Student: The target is UPF0047 protein YjbQ, from Arthropoda.

Target sequence: MEKMDSIASDSPKPIDTPKSGASSKESTESTTGTGGSHRSRHHHHHHRHHHQQSNPSNRPSSISSEIIRTQTGWFQRKLNLRPVNRGCHLITDELIKQIPELSQFQVGICNLHIMHTSASLVLNENWDPDVRDDMEMFLSKFVTEDLPFRHVSEGPDDMPAHIKASFLGSSLTIPITEGRLALGTWQGVWLCEHRNNAGSRKVIVTINGSLRN

Starting minibinder sequence: GLREFLRRELKEFMREFRKQAARMLLAMEASGKGYTPADQFHAVQRAINRELKQFFDRMMAENPVSDAGEREFLAMVRKERDEFLAMLDDYLNN

Folding the sequences together gives this model.
Amino acid sequence: MEKMDSIASDSPKPIDTPKSGASSKESTESTTGTGGSHRSRHHHHHHRHHHQQSNPSNRPSSISSEIIRTQTGWFQRKLNLRPVNRGCHLITDELIKQIPELSQFQVGICNLHIMHTSASLVLNENWDPDVRDDMEMFLSKFVTEDLPFRHVSEGPDDMPAHIKASFLGSSLTIPITEGRLALGTWQGVWLCEHRNNAGSRKVIVTINGSLRN
Amino acid sequence: GLREFLRRELKEFMREFRKQAARMLLAMEASGKGYTPADQFHAVQRAINRELKQFFDRMMAENPVSDAGEREFLAMVRKERDEFLAMLDDYLNN
Repeated sequence: MEKMDSIASDSPKPIDTPKSGASSKESTESTTGTGGSHRSRHHHHHHRHHHQQSNPSNRPSSISSEIIRTQTGWFQRKLNLRPVNRGCHLITDELIKQIPELSQFQVGICNLHIMHTSASLVLNENWDPDVRDDMEMFLSKFVTEDLPFRHVSEGPDDMPAHIKASFLGSSLTIPITEGRLALGTWQGVWLCEHRNNAGSRKVIVTINGSLRN
Repeated sequence: GLREFLRRELKEFMREFRKQAARMLLAMEASGKGYTPADQFHAVQRAINRELKQFFDRMMAENPVSDAGEREFLAMVRKERDEFLAMLDDYLNN
């Protein structure tokens, strides 16, 4: 009873909580309705004065609908992800930590490409770890190791991993808005590791977009 | 202001949820079904994940904020969840 009272207490323990696979929610901002291009013209459509409060005052988190004509840039880096066991892992925070250059882009596109045939990248839920556990359970039941595969020379988990990778995919393209990946509130990037002892996986990140000042 | 209001609502939600979690754990023990500490942790984890998501969605629907405000509040919600689950894990294994 006294132990249960400590659970009901309003005094949290000051410890580093392991993120239960949840990434920084700040990178999953729900600005996913990226600014459709509002093709503003150089013509003099002065009836647009209702929108004179334009860009300079950049209010928090507004997505511009106008064409951005500032300098553009390209960035590319090969990342090594931490080794993980077979399963689905939330990697949004790890990716952002390895790409500080992301904050230099105002509007753009971030492509993530996994350089392997036996692991996948997907966009999926960033909140409830049960979703990741259920996905791995389903994939293991759907693509079992006991099917009569001919490709067996690299162990029993290899051909199932190739199949899972083909279903889930190798690349993601995620918009960038105001220096952040434009992910939904509950959306994150998963690494789905299909092999038992793969080690570190490599991802090439390519970013193109307008630069912030 | 609105930030302080949302922070107070979150603290109140967490206070009430801790009481609910204690009741859940007592009910599981009283059932006699031999729940392990892992079973207990996962039951409470499923509850807090469901209820905090519903709470967050309700707070944002009733209190529209900027995108930056929403991110800030979500960070607070996540921090509270993670701290609670760490305390729960420690409680169940010590």

All structures and binding effects discussed here are computed predictions, not experimental results.

What does Met87Phe do in the binder?

Tutor: Predicted binding is about the same. Met87, in helix 3, rests against target Pro12, while the phenylalanine meets target Ile7 and Ser11 in a shifted pose. One hydrophobic contact seems to substitute for another. The starting design remains our template, the best design so far and the basis of the next mutant.

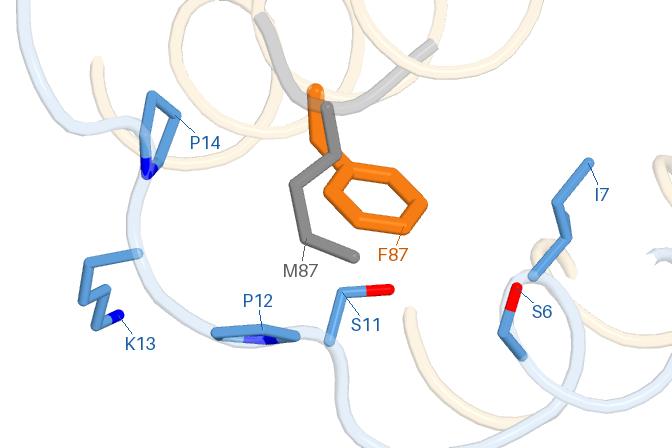
Met87Phe near target Ile7, Ser11 and Pro12, with the old side chain gray, the new one orange and target residues blue. The close-ups each come from a single predicted structure, whose polar contacts are dashed; only those that persist from model to model count as bonds in the text.

Student: What about Gln45Asn + Arg81Phe?

Tutor: The predicted effect is strongly negative. Binder Arg81, in helix 3, lies against target Trp127 and hydrogen-bonds to its backbone. Phenylalanine keeps the packing but has no side-chain donor. In helix 2, Gln45Asn loses only a glancing contact with target Pro129. The missing backbone bond is the likelier cause, even though binder Asn49 gains a hydrogen bond to Trp127, but the paired replacements cannot be separated.

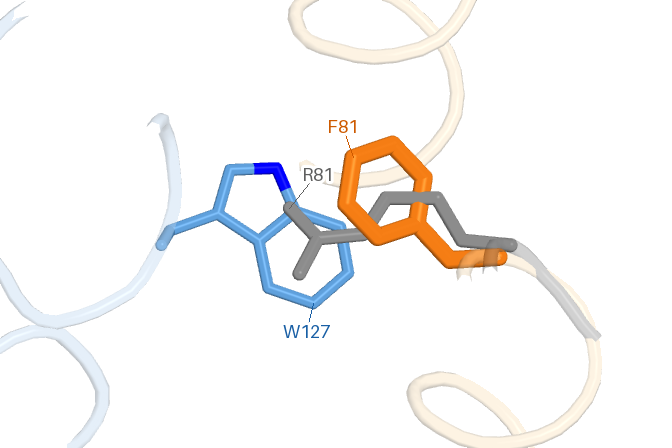
Arg81Phe beside target Trp127, with the old binder laid onto the new pose.

Student: How does Leu25Ile fare?

Tutor: It is predicted to bind about as well as the template. Both isomers touch target Met4 from helix 1, suggesting that this nonpolar contact tolerates either branching pattern. Leucine stays.

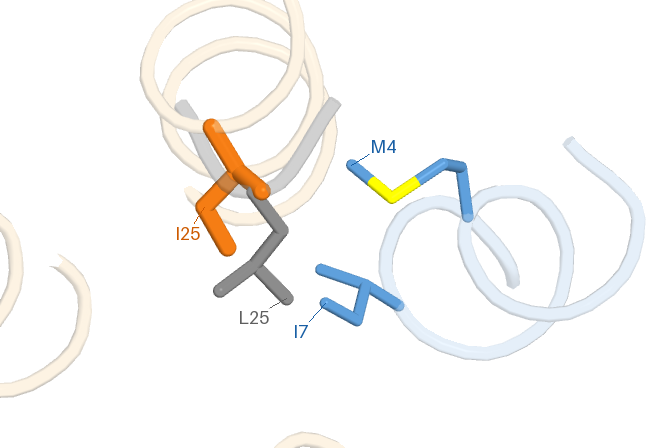
Leu25Ile with target Met4 and Ile7.

Student: And Leu74Phe?

Tutor: This mutant is predicted to bind better. Leu74, in helix 3, reaches only target Trp186, whereas phenylalanine contacts Trp127, Thr185 and Trp186. The broad aromatic ring probably fills the space by these tryptophans more completely. The pose shifts and binder Lys53 loses its salt bridge to target Glu125 and its packing against Trp127, yet the balance is favorable. The mutant becomes the template.

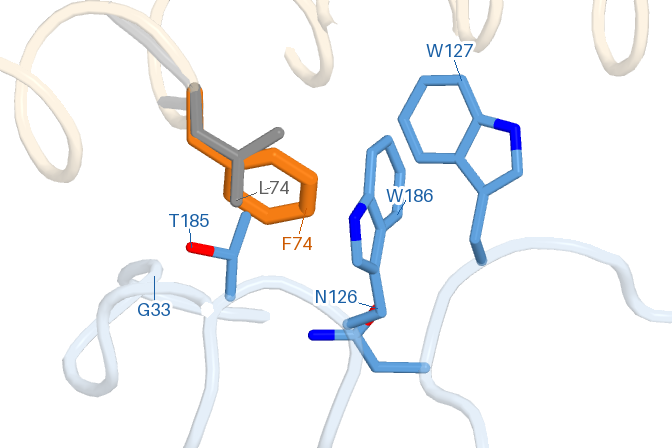
Leu74Phe among target Trp127, Thr185 and Trp186, with the old binder laid onto the new pose.

Student: What happens with Ser66Asn?

Tutor: The predicted effect is neutral. Neither polar side chain makes a lasting target contact from this binder loop, and the template keeps serine.

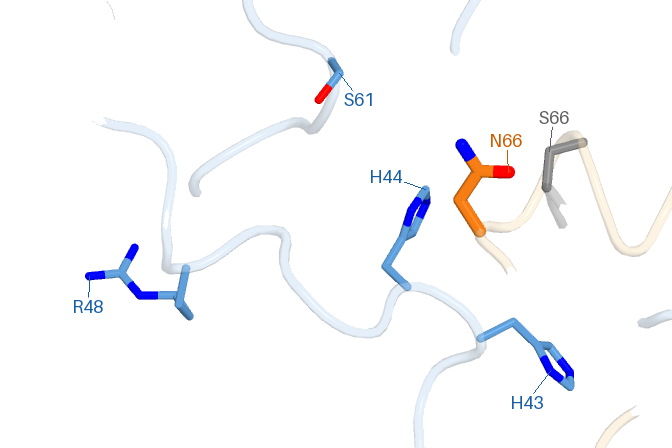
Ser66Asn with target His43, His44, Arg48 and Ser61.

Student: What comes of Asp82Ser + Glu83Tyr?

Tutor: Predicted binding hardly changes. Neither original helix 3 residue engages the target steadily, nor does the serine. Tyrosine lies against target Lys13 and Pro14 and hydrogen-bonds to the Lys13 backbone, while binder Arg78 loses contact with target Trp127. New contacts evidently need not improve a design, and neither replacement is kept.

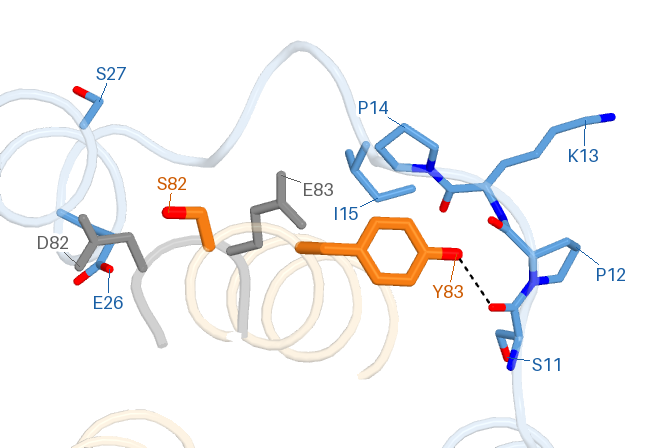
Asp82Ser + Glu83Tyr near target Pro12, Lys13 and Pro14.

Student: How about Arg46Gln?

Tutor: Its predicted effect is neutral, so arginine stays. The salt bridge from Arg46 in helix 2 to target Asp130 becomes a hydrogen bond from glutamine. Binder His42 also gains a hydrogen bond to Asp130, which may help compensate for the lost charge.

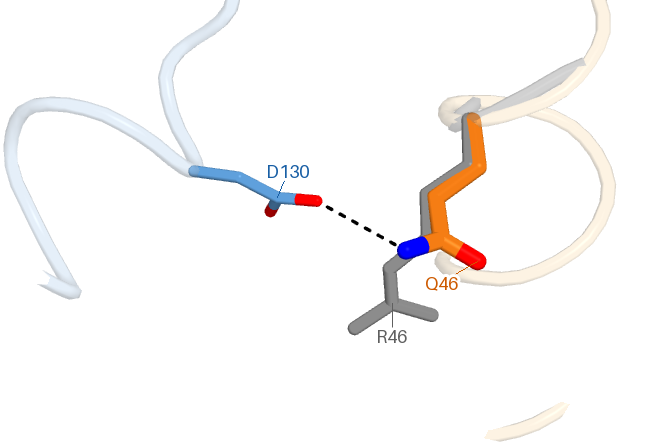
Arg46Gln beside target Asp130, with the old binder laid onto the new pose.

Student: What does Arg18Ile + Arg71Thr do?

Tutor: It is predicted to bind worse, and in a different pose. Binder Arg18, in helix 1, touches target Ala8 and forms a salt bridge with Asp10; isoleucine holds neither. Binder Arg71, in helix 3, rests against target Gly33 and Arg180, whereas threonine only grazes Arg180. Removing the like-charge pairing might help, but the lost packing and salt bridge plausibly cost more. Either replacement could be responsible.

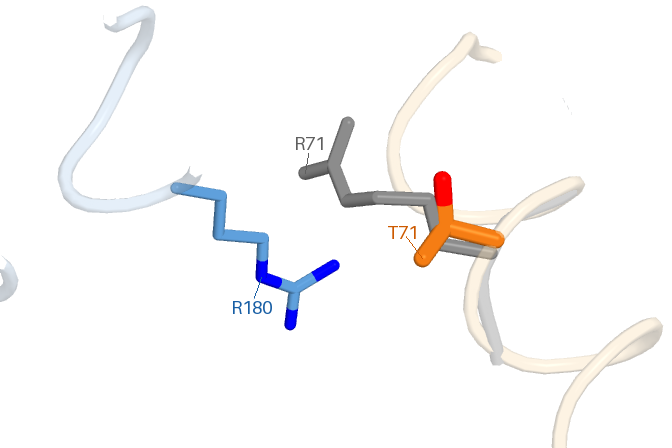
Arg71Thr near target Arg180, with the old binder laid onto the new pose.

Student: And Glu83Asp?

Tutor: Predicted binding stays level with the template. Shortening this acidic helix 3 side chain preserves its charge, and neither version has a stable target contact.

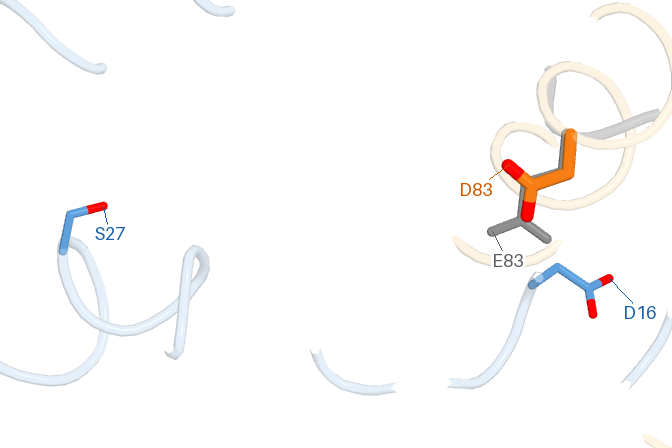
Glu83Asp with target Asp16 and Ser27.

Student: How does Ser66Val + Arg81Tyr compare?

Tutor: The predicted effect is negative. Valine gives the binder loop a new contact with target Pro60. Tyrosine still lies against target Trp127 but lacks arginine's bond to its backbone, and binder Arg78 loses a salt bridge to target Asp93. Both mutants with an aromatic residue at 81 lose that backbone bond and fare worse, suggesting that arginine's reach and donor geometry matter, although neither isolates the position.

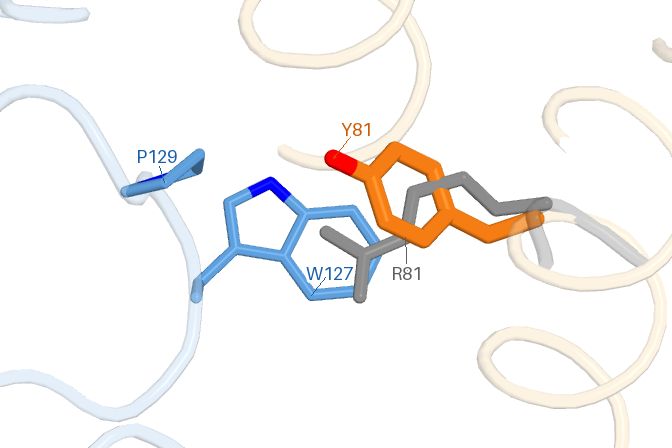
Arg81Tyr near target Trp127 and Pro129, with the old binder laid onto the new pose.

Student: What about Ala68Thr?

Tutor: No real change in binding is predicted. Alanine, early in helix 3, has no steady partner on the target, and threonine's hydroxyl finds none either.

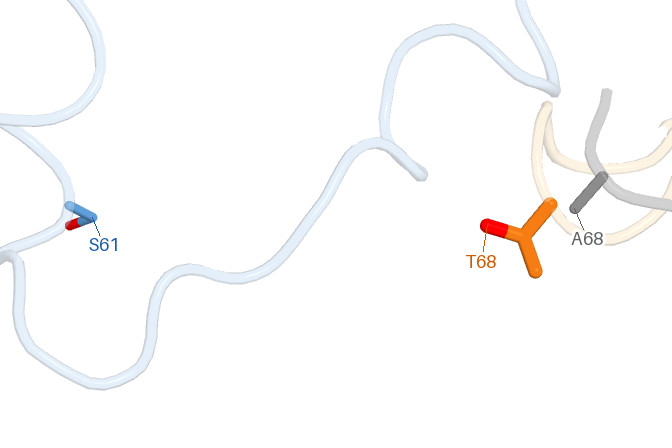
Ala68Thr with target Ser61.

Student: What happens with Glu83Gly?

Tutor: The predicted effect is again neutral, and the template stands. Neither residue holds on to the target. With tyrosine, aspartate and glycine all tolerated, binder position 83 appears to matter little at the interface, though glycine generally makes helices less stable.

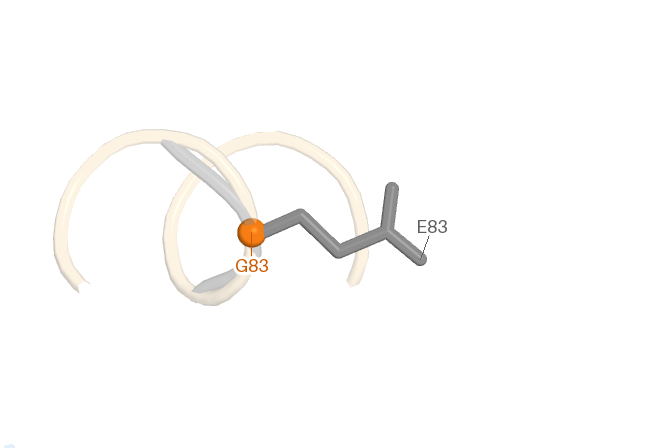
Glu83Gly, with the old binder laid onto the new pose and no target residue close enough to draw.

Student: And Leu26Asn + Phe74Val?

Tutor: This mutant is predicted to bind worse. Valine retains target Thr185 and Trp186 but cannot reach Trp127. In helix 1, leucine touches target Met1 and Met4, while the polar asparagine keeps only Met4. Binder Arg78 also loses its salt bridge to target Asp93. The result fits a preference for a large ring at 74, since leucine there misses Trp127 too, but Leu26Asn may share the cost.

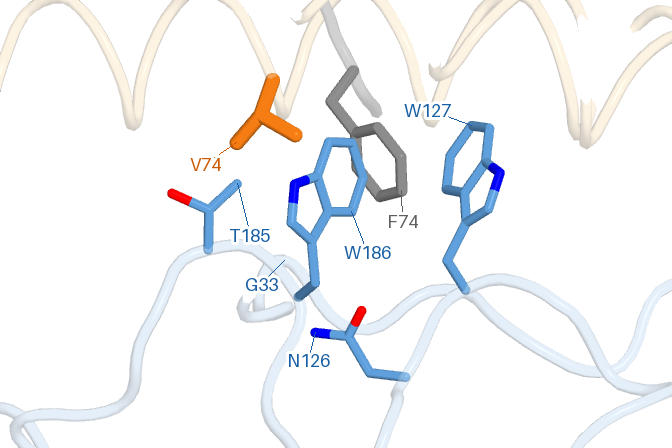
Phe74Val among target Trp127, Thr185 and Trp186.

Student: What does Glu70Asp + Arg78Glu do?

Tutor: The predicted effect of this helix 3 pair is negative. Aspartate preserves the hydrogen bond from position 70 to target Thr185. Arg78 lies against target Ser30 and Trp127 and pairs with Asp93, whereas glutamate merely brushes Trp127. Reversing the charge near an acidic partner is the likelier cause, especially as several neutral mutants also lose that Trp127 packing. A contribution from Glu70Asp remains possible.

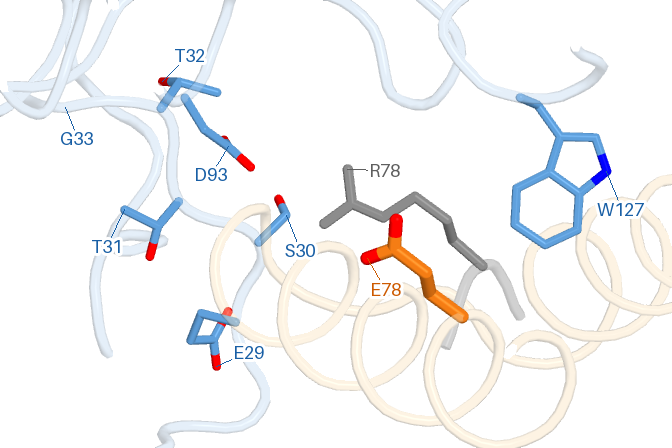
Arg78Glu with target Ser30, Asp93 and Trp127.

Student: How does Arg46Glu + Ala75Ser fare?

Tutor: It is predicted to bind far worse. The mutant cannot be placed reliably on the target, so its contacts are unknown. In the template, Arg46 pairs with target Asp130, while Ala75 in helix 3 has no steady contact. Since uncharged glutamine is tolerated at 46, repulsion between glutamate and Asp130 is a more plausible explanation than loss of the salt bridge alone, though the serine may contribute.

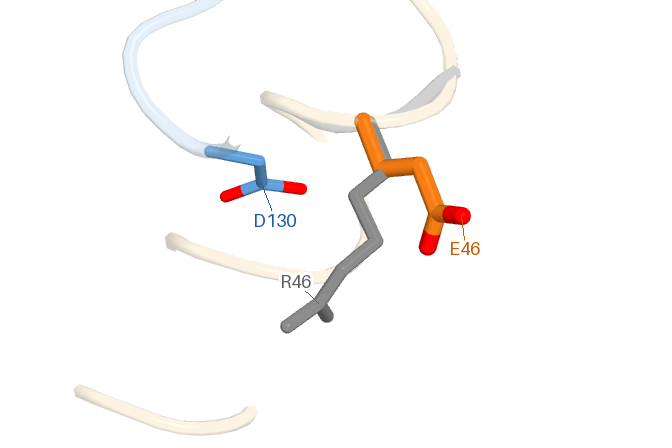
Arg46Glu beside target Asp130, with the mutant laid onto the template's pose.

Student: What about His42Lys + Pro64Asp?

Tutor: The predicted effect is positive. His42, in helix 2, has no steady target contact, but lysine forms salt bridges with target Asp130 and Asp133. Its length and dependable positive charge suit this acidic patch. Binder Ala22 and Arg46 also gain packing against target Met4 and Asp130, respectively. Loop position 64 engages the target neither before nor after, so lysine is the probable source of the gain, though it is not tested alone. Both replacements enter the template.

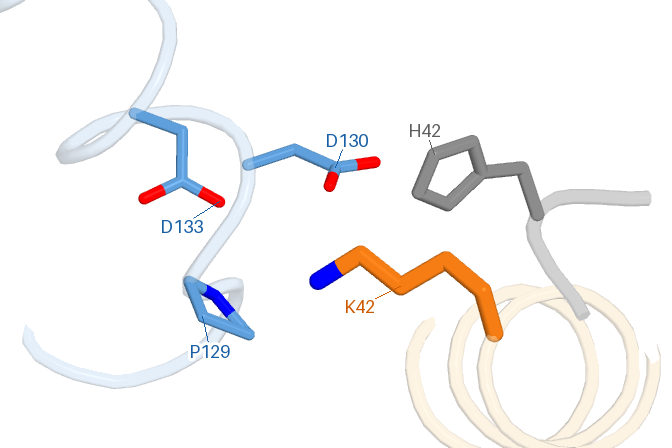
His42Lys with target Pro129, Asp130 and Asp133.

Student: How about Pro37Trp?

Tutor: Binding is predicted to stay much the same. Despite its size, tryptophan, like proline, finds no lasting target contact from this early part of helix 2. It is not kept.

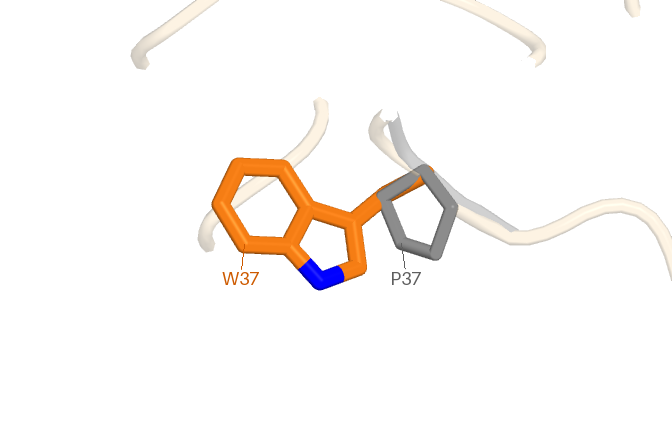
Pro37Trp, with the old binder laid onto the new pose and no target residue close enough to draw.

Student: And Glu29Gln?

Tutor: Its predicted effect is neutral, leaving the template unchanged. Neither the acid nor the amide engages the target steadily from helix 1, so this charge seems dispensable.

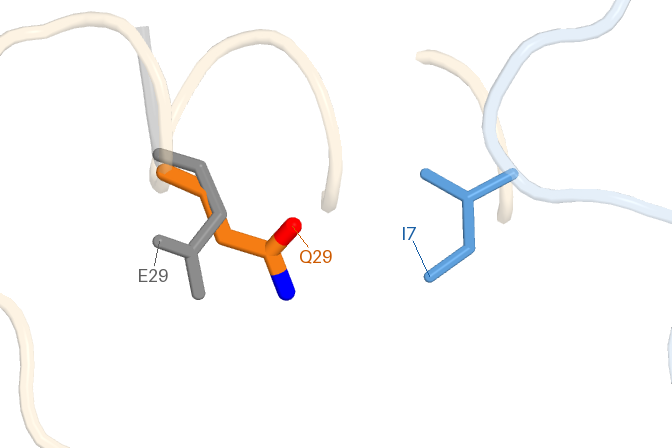
Glu29Gln with target Ile7, the old binder laid onto the new pose.

Student: Which design is best overall?

Tutor: The one carrying His42Lys + Pro64Asp + Leu74Phe. It is predicted to bind far better than the starting design, with a confidently modelled interface.

Final sequence: GLREFLRRELKEFMREFRKQAARMLLAMEASGKGYTPADQFKAVQRAINRELKQFFDRMMAENDVSDAGEREFFAMVRKERDEFLAMLDDYLNN

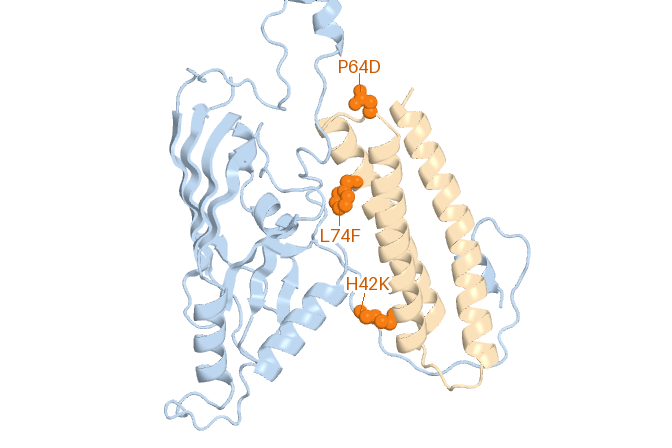
The whole final complex, with the target pale blue, the binder pale orange and the side chains from His42Lys + Pro64Asp + Leu74Phe as orange spheres.

Student: What does this target want from a binder?

Tutor: The predictions favor broad packing around target Trp127, Thr185 and Trp186. Phenylalanine at binder position 74 spans that patch, with Asn49, Leu52, Lys53 and Phe56 covering parts of it. Binder Arg81 adds a hydrogen bond to the Trp127 backbone, and Glu70 bonds to Thr185.

They also favor positive side chains facing the target's acids: binder Lys42 at Asp130 and Asp133, Arg78 at Asp93, and Arg18 at Asp10. Binder position 46 accepts arginine or a neutral donor opposite Asp130. Elsewhere, binder Ala22, Leu25, Met87 and Tyr91 supply nonpolar surface for target Met4 and Ile7.

The predictions argue against acidic residues at binder positions 46 and 78, aromatic residues at 81, a small side chain at 74 and a nonpolar one at 18. Those cautions rest largely on paired replacements, so they are less certain than the preference for phenylalanine over leucine at 74.